User: The target is an ASCH domain-containing protein: METLPKFALSIRQPWAWCIVNLGKDIENRDWPTRFRGPVCIHASKGVTRDEYEDCLATVHAISRTRPFPQGGVFPERDELQRGGIVATAEIVNCVDSSSSPWFFGRYGFVLRNVQPVKFIPVKGALSFFEWRKNLVEAGP
The starting antibody Fv, numbered sequentially along each chain, is: VH: EVQLVESGGGLVQPGGSLRLSCAASGFTFSTYIMNWVRQAPGKGLEWVSWILSSGGNTYYADSVKGRFTISRDNAKNSLSLQMNSLRDEDTAVYYCAREDSKLLGSGMDVWGQGTTVTVSS VL: DIQMTQSPSSVSASVGDRVTITCRASQGIGNNLAWYQQKPGKAPKFLIYAVSNLQSGVPSRFSGSGSGTDFTLTISSLQPEDFATYYCLQYSGNPNTFGGGTKVEIK

Predicted structure:
Amino acid sequence: METLPKFALSIRQPWAWCIVNLGKDIENRDWPTRFRGPVCIHASKGVTRDEYEDCLATVHAISRTRPFPQGGVFPERDELQRGGIVATAEIVNCVDSSSSPWFFGRYGFVLRNVQPVKFIPVKGALSFFEWRKNLVEAGP
Amino acid sequence: EVQLVESGGGLVQPGGSLRLSCAASGFTFSTYIMNWVRQAPGKGLEWVSWILSSGGNTYYADSVKGRFTISRDNAKNSLSLQMNSLRDEDTAVYYCAREDSKLLGSGMDVWGQGTTVTVSS
Amino acid sequence: DIQMTQSPSSVSASVGDRVTITCRASQGIGNNLAWYQQKPGKAPKFLIYAVSNLQSGVPSRFSGSGSGTDFTLTISSLQPEDFATYYCLQYSGNPNTFGGGTKVEIK
């Protein structure tokens, strides 16, 4: 907890799952950033059916050109962790072009050193945010 | 219920053309990669072609490349295979198959019952 | 292309027998392997995905194992409805490729 990065970035599911599990190395945005260094990956609470299906289609398309040797099963919508910190990563660049199959936005935040962490319930916020101020009690 | 139903098979002479169709129901067709797989009489399964959910990219087996065209109409929940310059070795049962959305790959979980194409003079 | 060598090509067995079918890939395919069952005049039926995961509705007498290049389908106690042809499929690379099939017949 005290060793985790100060700032988090909210990322919608299932894209956050792809960062953690499929080596997704680009977070797509329509805005640029000068932020560099360690960041917590926050999985947003909302996931729409259309967004889930779009991500699934994207993953299938990528698998056709860059197979995932670990294999596995893409999670059902209700199996996705949401509304909290799921990983840490390092933002090393912000690009407006990339050969990564995960780049499809106007800008891409380039991610390295992704490490899963035990889920921490946190209310999301826009942009980079101080996540400890937004902690949510995990209850039954 | 998830279903795939092929149609359009028949008898055709070498050099002829056929268009196969596959009607999909019971799932969100527009989010699935779709495949054609064929099986010649007494033979094993042979993958033929796939098409991305958007219809944007396709891939073909070398044996059919340049002669067959896979397409889809997501508004009508239909998959098609246009087969031109048919040869005797294209004689087979043709299956449409959907890729399993749960796999990180292209395993085919739902198959139609097939439509038979016979290329004979 | 990734070649899938399936063996045996056929096996003669009795109800209650343990049946083992193997597939070997020409290169590593990770866990991207499926098994299909096909009866004459019917479409293939999806049995197992990701080496060892049974598709919903598949009886527990079916099991899959293996890794890398060597994979096995096992039927622990053959039933009358299991007489069919079995195919493996690699879905690691394009084109996807099937094994040549294993016909399981009544002894």
């Amino acid at each position: 907890m005290e060793t985790l990065p100060k700032f988090a970035l909210s990322i919608r599911q299932p894209w956050a799952w792809c960062i953690v599990n499929l080596g997704k190395d680009i977070e797509n945005r329509d805005w640029p950033t000068r932020f560099r260094g360690p960041v917590c990956i926050h999985a947003s609470k909302g996931v729409t059916r259309d967004e889930y299906e779009d991500c699934l289609a994207t993953v299938h398309a990528i698998s056709r050109t860059r197979p995932f040797p670990q294999g596995g099963v893409f999670p059902e919508r209700d199996e996705l962790q949401r509304g909290g910190i799921v990983a840490t990563a390092e933002i090393v660049n912000c690009v407006d072009s990339s050969s990564s199959p995960w780049f499809f936005g106007r800008y891409g935040f380039v991610l390295r050193n992704v490490q899963p962490v035990k889920f921490i319930p946190v209310k999301g916020a826009l942009s980079f945010f101080e996540w400890r101020k937004n902690l949510v009690e995990a209850g039954p | 219920e998830v279903q795939l139903v092929e149609s359009g098979g028949g008898l055709v002479q070498p050099g002829g053309s056929l268009r196969l169709s596959c009607a999909a129901s019971g799932f969100t067709f527009s989010t699935y990669i779709m495949n054609w797989v064929r099986q010649a009489p007494g033979k094993g399964l042979e993958w033929v072609s796939w098409i991305l959910s958007s219809g944007g990219n396709t891939y073909y087996a070398d044996s059919v490349k340049g002669r067959f065209t896979i397409s889809r109409d997501n508004a009508k929940n239909s998959l098609s295979l246009q087969m031109n310059s048919l040869r005797d070795e294209d004689t087979a049962v043709y299956y449409c198959a959907r890729e399993d959305s749960k796999l990180l790959g292209s395993g085919m979980d739902v198959w139609g019952q097939g439509t038979t194409v016979t290329v004979s003079s | 292309d990734i070649q899938m060598t399936q063996s045996p090509s056929s096996v003669s067995a009795s109800v209650g027998d343990r049946v083992t079918i193997t597939c070997r890939a020409s290169q590593g395919i990770g866990n991207n392997l499926a098994w299909y069952q096909q009866k004459p005049g019917k479409a293939p039926k999806f049995l197992i995905y990701a080496v060892s995961n049974l598709q919903s509705g598949v009886p527990s007498r079916f099991s899959g194992s293996g890794s890398g290049t060597d994979f096995t389908l096992t039927i622990s106690s053959l039933q009358p409805e299991d007489f069919a042809t079995y195919y493996c499929l690699q879905y690691s690379g394009n084109p996807n490729t099937f094994g040549g099939g294993t016909k399981v017949e009544i002894k």

Expert: All structures and binding outcomes here are computed, not measured.

User: Does binding go down after the heavy-chain I33L mutation?

Expert: Yes, predicted binding goes down. In CDR-H1, I33 rests against target H60, whereas the leucine variant cannot be placed reliably on the target. The two side chains are the same size, so their different branching may matter.

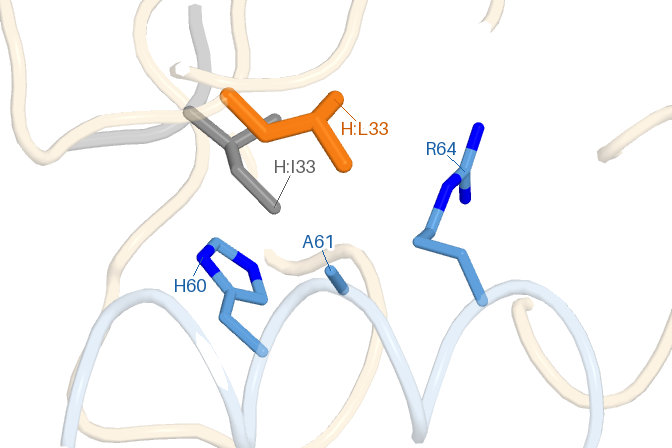
Heavy-chain I33L near target H60, A61 and R64, with the old side chain gray, the new one orange and target residues blue. The close-ups each come from a single predicted structure, whose polar contacts are dashed; some don't hold up in repeat predictions, and the text doesn't count them.

User: Identify the impact of heavy-chain L103T on binding strength.

Expert: Modelled binding strength decreases. L103 in CDR-H3 only grazes target H60, G72 and V73, yet the smaller, more polar threonine leaves the pose uncertain. Such light contacts do not readily explain the loss.

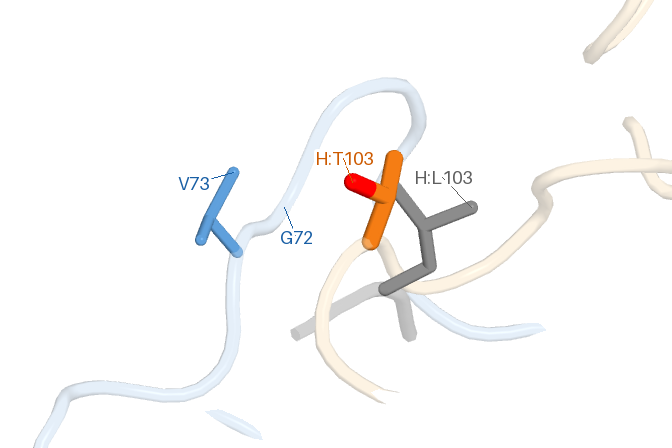
Heavy-chain L103T beside target G72 and V73.

User: Does heavy-chain L103N improve affinity?

Expert: No, predicted affinity drops, again without a dependable pose. Asparagine roughly resembles leucine in shape, so both results suggest that this loop position prefers a hydrophobic side chain. The start remains the working design.

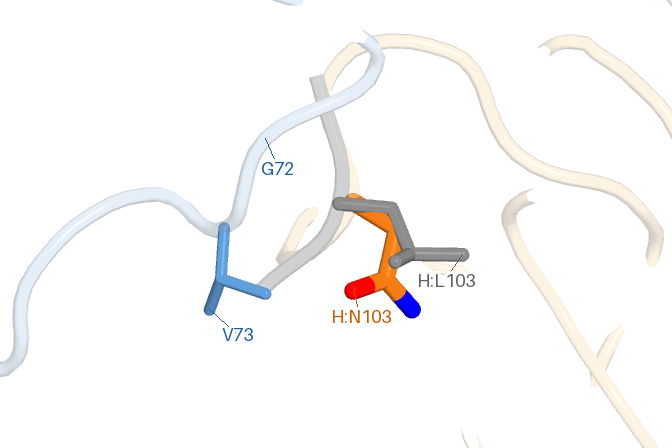
Heavy-chain L103N beside target G72 and V73.

User: Does heavy-chain L104W weaken or strengthen the association?

Expert: It is predicted to weaken it. L104 in CDR-H3 nestles against target L22, G71, G72, V73 and F74, with a hydrogen bond between its backbone and that of G72. Tryptophan yields no convincing complex, perhaps because it is too bulky for this mostly nonpolar pocket.

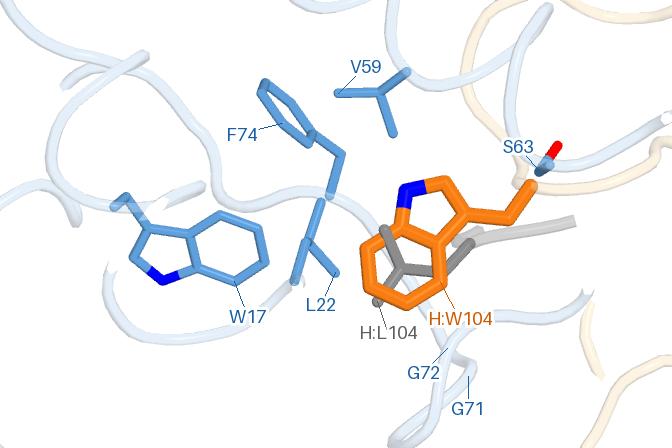
Heavy-chain L104W among target W17, L22, G71, G72 and F74.

User: Predict the effect of heavy-chain S53N + light-chain G30N on complex formation.

Expert: Complex formation is predicted to be disfavoured. Beforehand, S53 in CDR-H2 brushes target A57, and G30 in CDR-L1 brushes target P69. The variant's placement is uncertain, and neither mutation can be blamed individually.

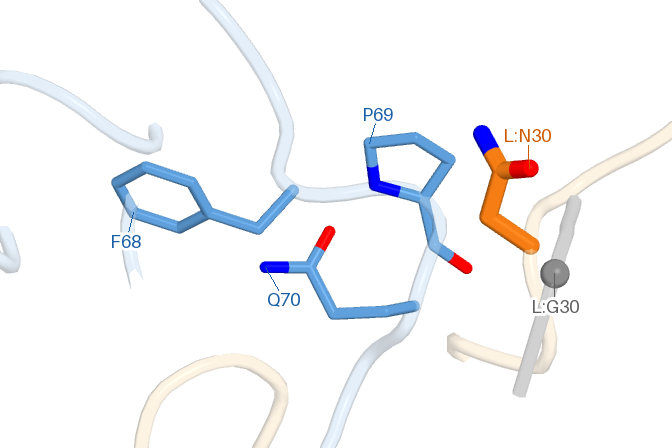
Light-chain G30N laid onto the earlier design's pose, near target F68, P69 and Q70.

User: Is heavy-chain K102R expected to enhance or reduce affinity?

Expert: It is expected to enhance it, and this becomes the working design. K102 in CDR-H3 lies against target V73 and E76 and shares a backbone hydrogen bond with target F74. Arginine gives up the V73 contact, keeps the others and adds a salt bridge to E76. Its longer reach and broad charged group probably suit that carboxylate better.

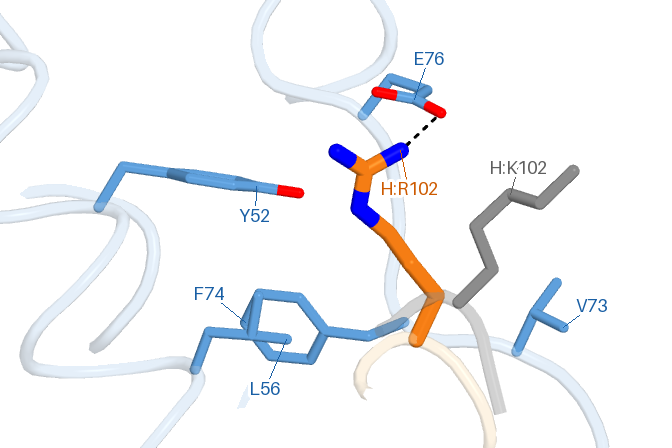
Heavy-chain K102R with target L56, V73, F74 and E76.

User: Does binding go down with heavy-chain S53M + L104W?

Expert: Yes, predicted binding falls sharply, and no reliable pose emerges. Heavy-chain S53 has no steady partner in the working design, while L104 fills its pocket, now also touching target F68. Crowding by tryptophan would fit its earlier result, though methionine may contribute.

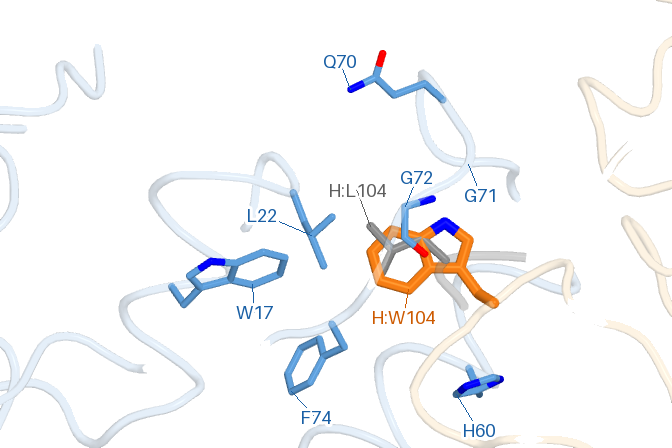
Heavy-chain L104W near target W17, L22, G72 and F74.

User: What is the impact of heavy-chain I33A + light-chain S92G on binding strength?

Expert: Computed binding strength increases, so both mutations join the working design. Alanine gives up isoleucine's contact with target H60, while light-chain position 92 in CDR-L3 skims target P67 as before. Heavy-chain Y59 now meets target R64, and the heavy-chain S101 backbone hydrogen-bonds to H60. Meanwhile, heavy-chain N35 loses its hydrogen bond to R64, and heavy-chain E99 loses both its H60 hydrogen bond and its R64 salt bridge. Smaller residues may let the loops settle differently, but their separate contributions are unknown.

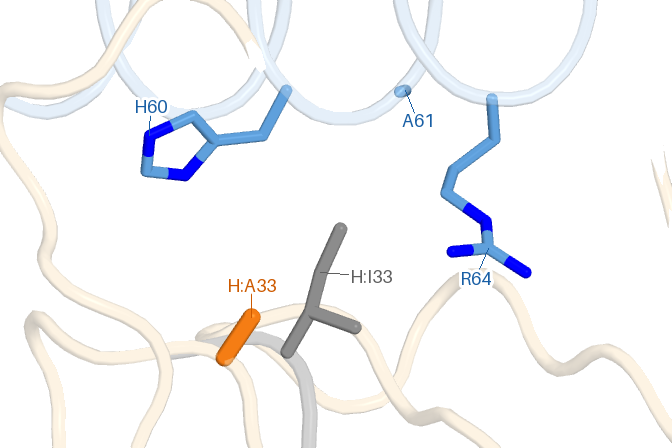
Heavy-chain I33A beside target H60, A61 and R64.

User: Does heavy-chain L104V + light-chain G30A improve affinity?

Expert: No, modelled affinity drops. Valine stays in the pocket and keeps the backbone bond, trading target V73 for W17 and F68, while alanine sits more firmly against target P69. Elsewhere, heavy-chain E99 and S106 gain hydrogen bonds to target H60 and R64, respectively. However, heavy-chain S101 loses its H60 bond, and heavy-chain R102 loses its packing and salt bridge with target E76. Those losses may outweigh the gains.

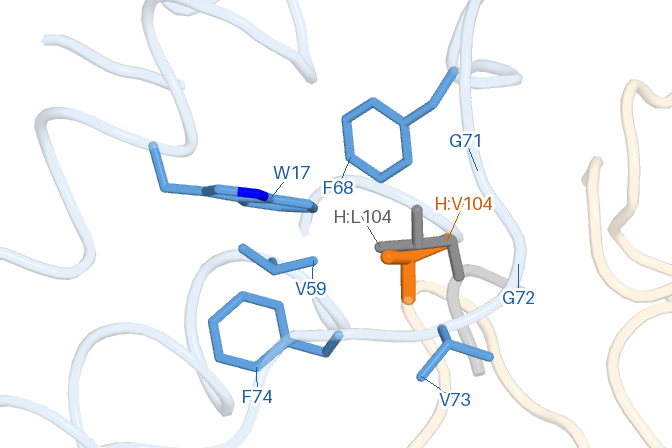
Heavy-chain L104V among target W17, F68, G72, V73 and F74.

User: Does heavy-chain W50D weaken or strengthen the association?

Expert: It is predicted to do neither, so the working design keeps tryptophan. W50 in CDR-H2 leans on target R64. Aspartate forms a salt bridge there instead, and heavy-chain L52 also comes against R64. Charge pairing and that added contact seem roughly to replace the aromatic packing.

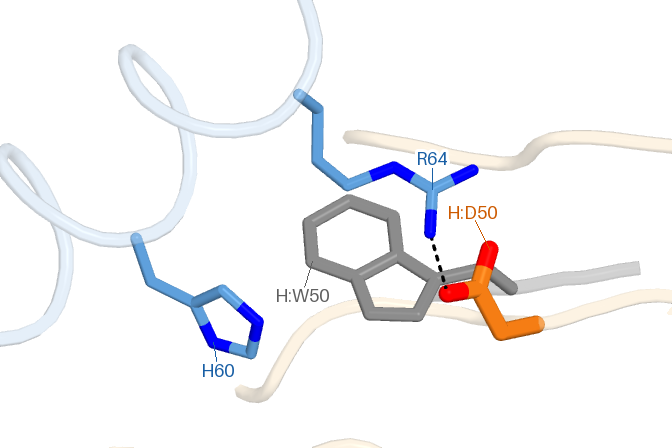
Heavy-chain W50D with target H60 and R64.

User: Predict how heavy-chain W50Y + light-chain N94D affects complex formation.

Expert: It is predicted to be strongly disfavoured. Tyrosine still lies against target R64. But where N94 in CDR-L3 hydrogen-bonds to both the backbone and side chain of R64, aspartate hardly makes contact. Heavy-chain Y59 also leaves R64, although heavy-chain E99 gains a salt bridge to it and heavy-chain S106 a hydrogen bond. Aspartate lacks asparagine's hydrogen-bond donor, a plausible cause that this pair does not isolate.

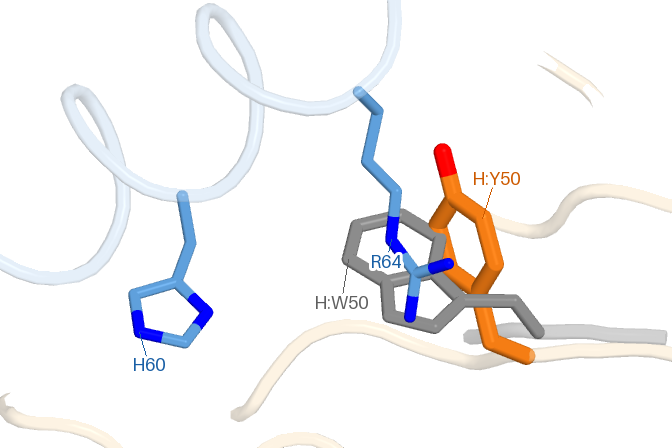
Heavy-chain W50Y with target H60 and R64.

User: Is heavy-chain S53Y expected to enhance or reduce affinity?

Expert: It is expected to reduce it. Tyrosine presses against target A57, which serine only grazes, so the contacts alone do not explain the decline.

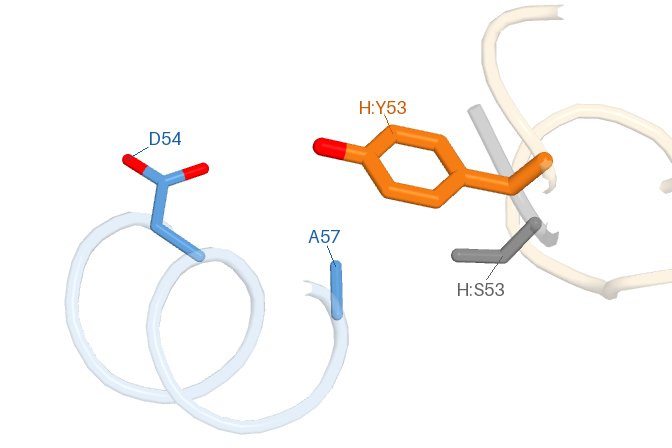
Heavy-chain S53Y near target D54 and A57.

User: Does binding go down after heavy-chain L52Q + light-chain N32T?

Expert: Yes, predicted binding falls steeply. In the working design, L52 in CDR-H2 covers target H60 and A61, and N32 in CDR-L1 lightly touches target P67, F68 and P69. The variant has no trustworthy pose. Polar glutamine may suit that helix surface poorly, though threonine could also be responsible.

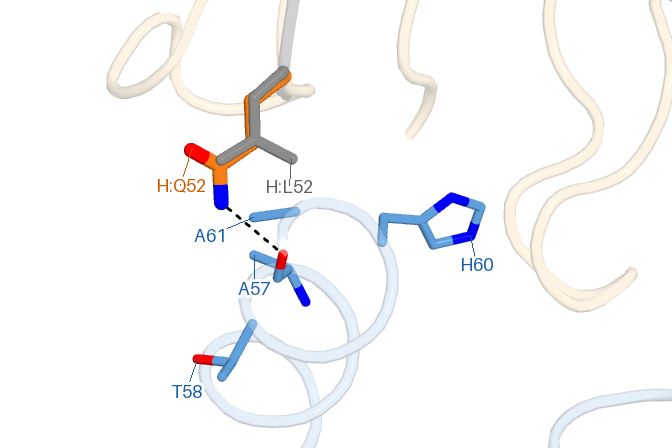
Heavy-chain L52Q beside target A57, T58, H60 and A61.

User: Identify the impact of heavy-chain L52N + Y59D on binding strength.

Expert: Computed binding strength decreases greatly. Both residues belong to CDR-H2, with L52 against target H60 and A61, and Y59 against target R64 and T65. Their replacements leave the complex poorly defined, possibly because short polar side chains remove too much packing along the helix.

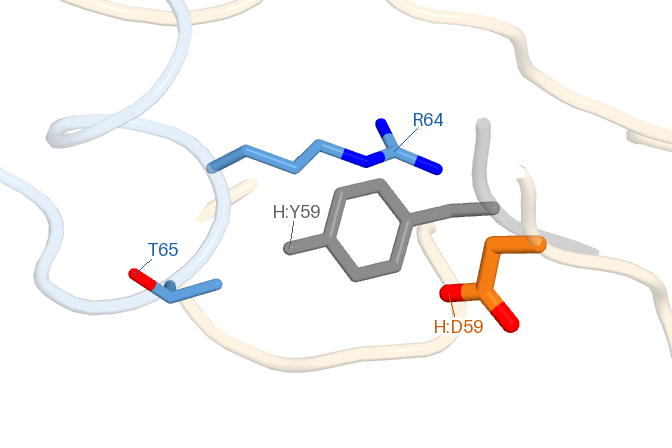
Heavy-chain Y59D near target R64 and T65.

User: Does heavy-chain S53N + S101L improve affinity?

Expert: Yes, predicted affinity improves, and both mutations enter the working design. L101 in CDR-H3 retains serine's backbone hydrogen bond to target H60 and adds packing against target L56, A57 and H60. Heavy-chain N53, like serine, only brushes A57. Heavy-chain W50 gains contact with target H60 and A61, and heavy-chain E99 hydrogen-bonds to H60. Target R64 loses its contact with heavy-chain Y59 and its side-chain bond to light-chain N94. Leucine covering a nonpolar patch is a likely explanation, but its effect is not isolated.

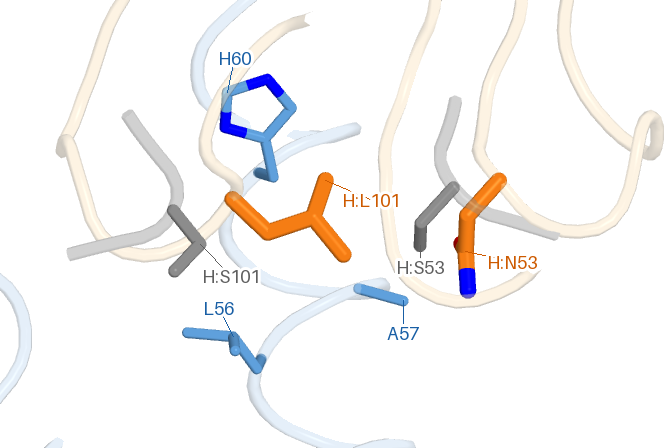
Heavy-chain S53N + S101L with target L56, A57 and H60.

User: Does heavy-chain N53T + light-chain Y91L weaken or strengthen the association?

Expert: It is predicted to weaken it greatly. Heavy-chain N53 only skims target A57, as Y91 in CDR-L3 does target P67, yet the variant cannot be placed with confidence. These faint contacts do not account for so large a loss.

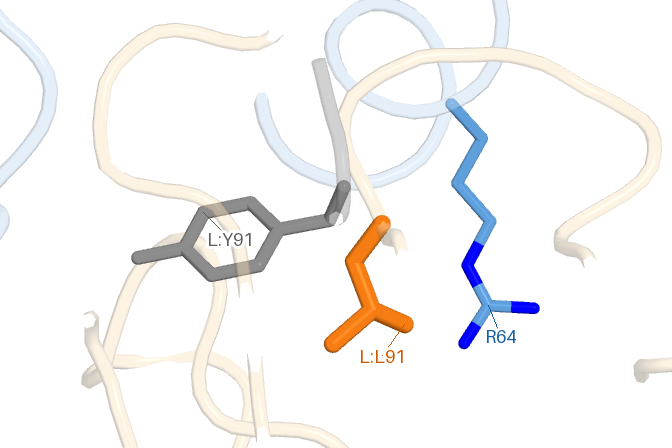
Light-chain Y91L near target R64.

User: Which design is best overall?

Expert: The one carrying heavy-chain I33A + S53N + S101L + K102R and light-chain S92G. It is predicted to bind far better than the start, with moderate confidence in its interface.
Its sequence is: VH: EVQLVESGGGLVQPGGSLRLSCAASGFTFSTYAMNWVRQAPGKGLEWVSWILNSGGNTYYADSVKGRFTISRDNAKNSLSLQMNSLRDEDTAVYYCAREDLRLLGSGMDVWGQGTTVTVSS VL: DIQMTQSPSSVSASVGDRVTITCRASQGIGNNLAWYQQKPGKAPKFLIYAVSNLQSGVPSRFSGSGSGTDFTLTISSLQPEDFATYYCLQYGGNPNTFGGGTKVEIK

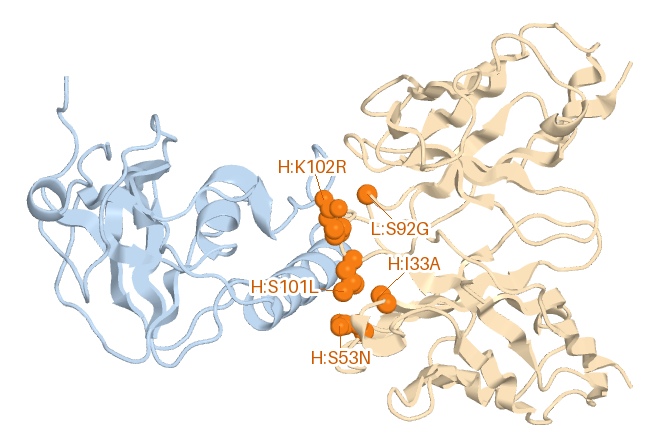
The whole final complex, with the target pale blue, the binder pale orange and side chains that differ from the start as orange spheres.

User: What does this target want from a binder?

Expert: The predictions favour an interface led by heavy-chain CDR-H3: leucine at 101 against target L56, A57 and H60, arginine at 102 pairing with target E76, leucine at 103, and leucine at 104 in the pocket by target L22 and F74. Backbone hydrogen bonds tie this loop to target H60, G72 and F74.

Along the target's H60 to R64 stretch, they favour hydrophobic heavy-chain L52 and hydrogen-bonding light-chain N94, with heavy-chain E99 supplying a salt bridge. Heavy-chain position 50 accepts tryptophan or aspartate, and small residues at heavy-chain 33 and light-chain 92 help as a pair.

In the heavy chain, the predictions argue against leucine at 33, tyrosine at 53, small polar residues at 103 and tryptophan at 104. Polar replacements for heavy-chain L52 and Y59, and mutations at light-chain G30, N32, Y91 and N94, also look risky, though that evidence comes only from paired mutations.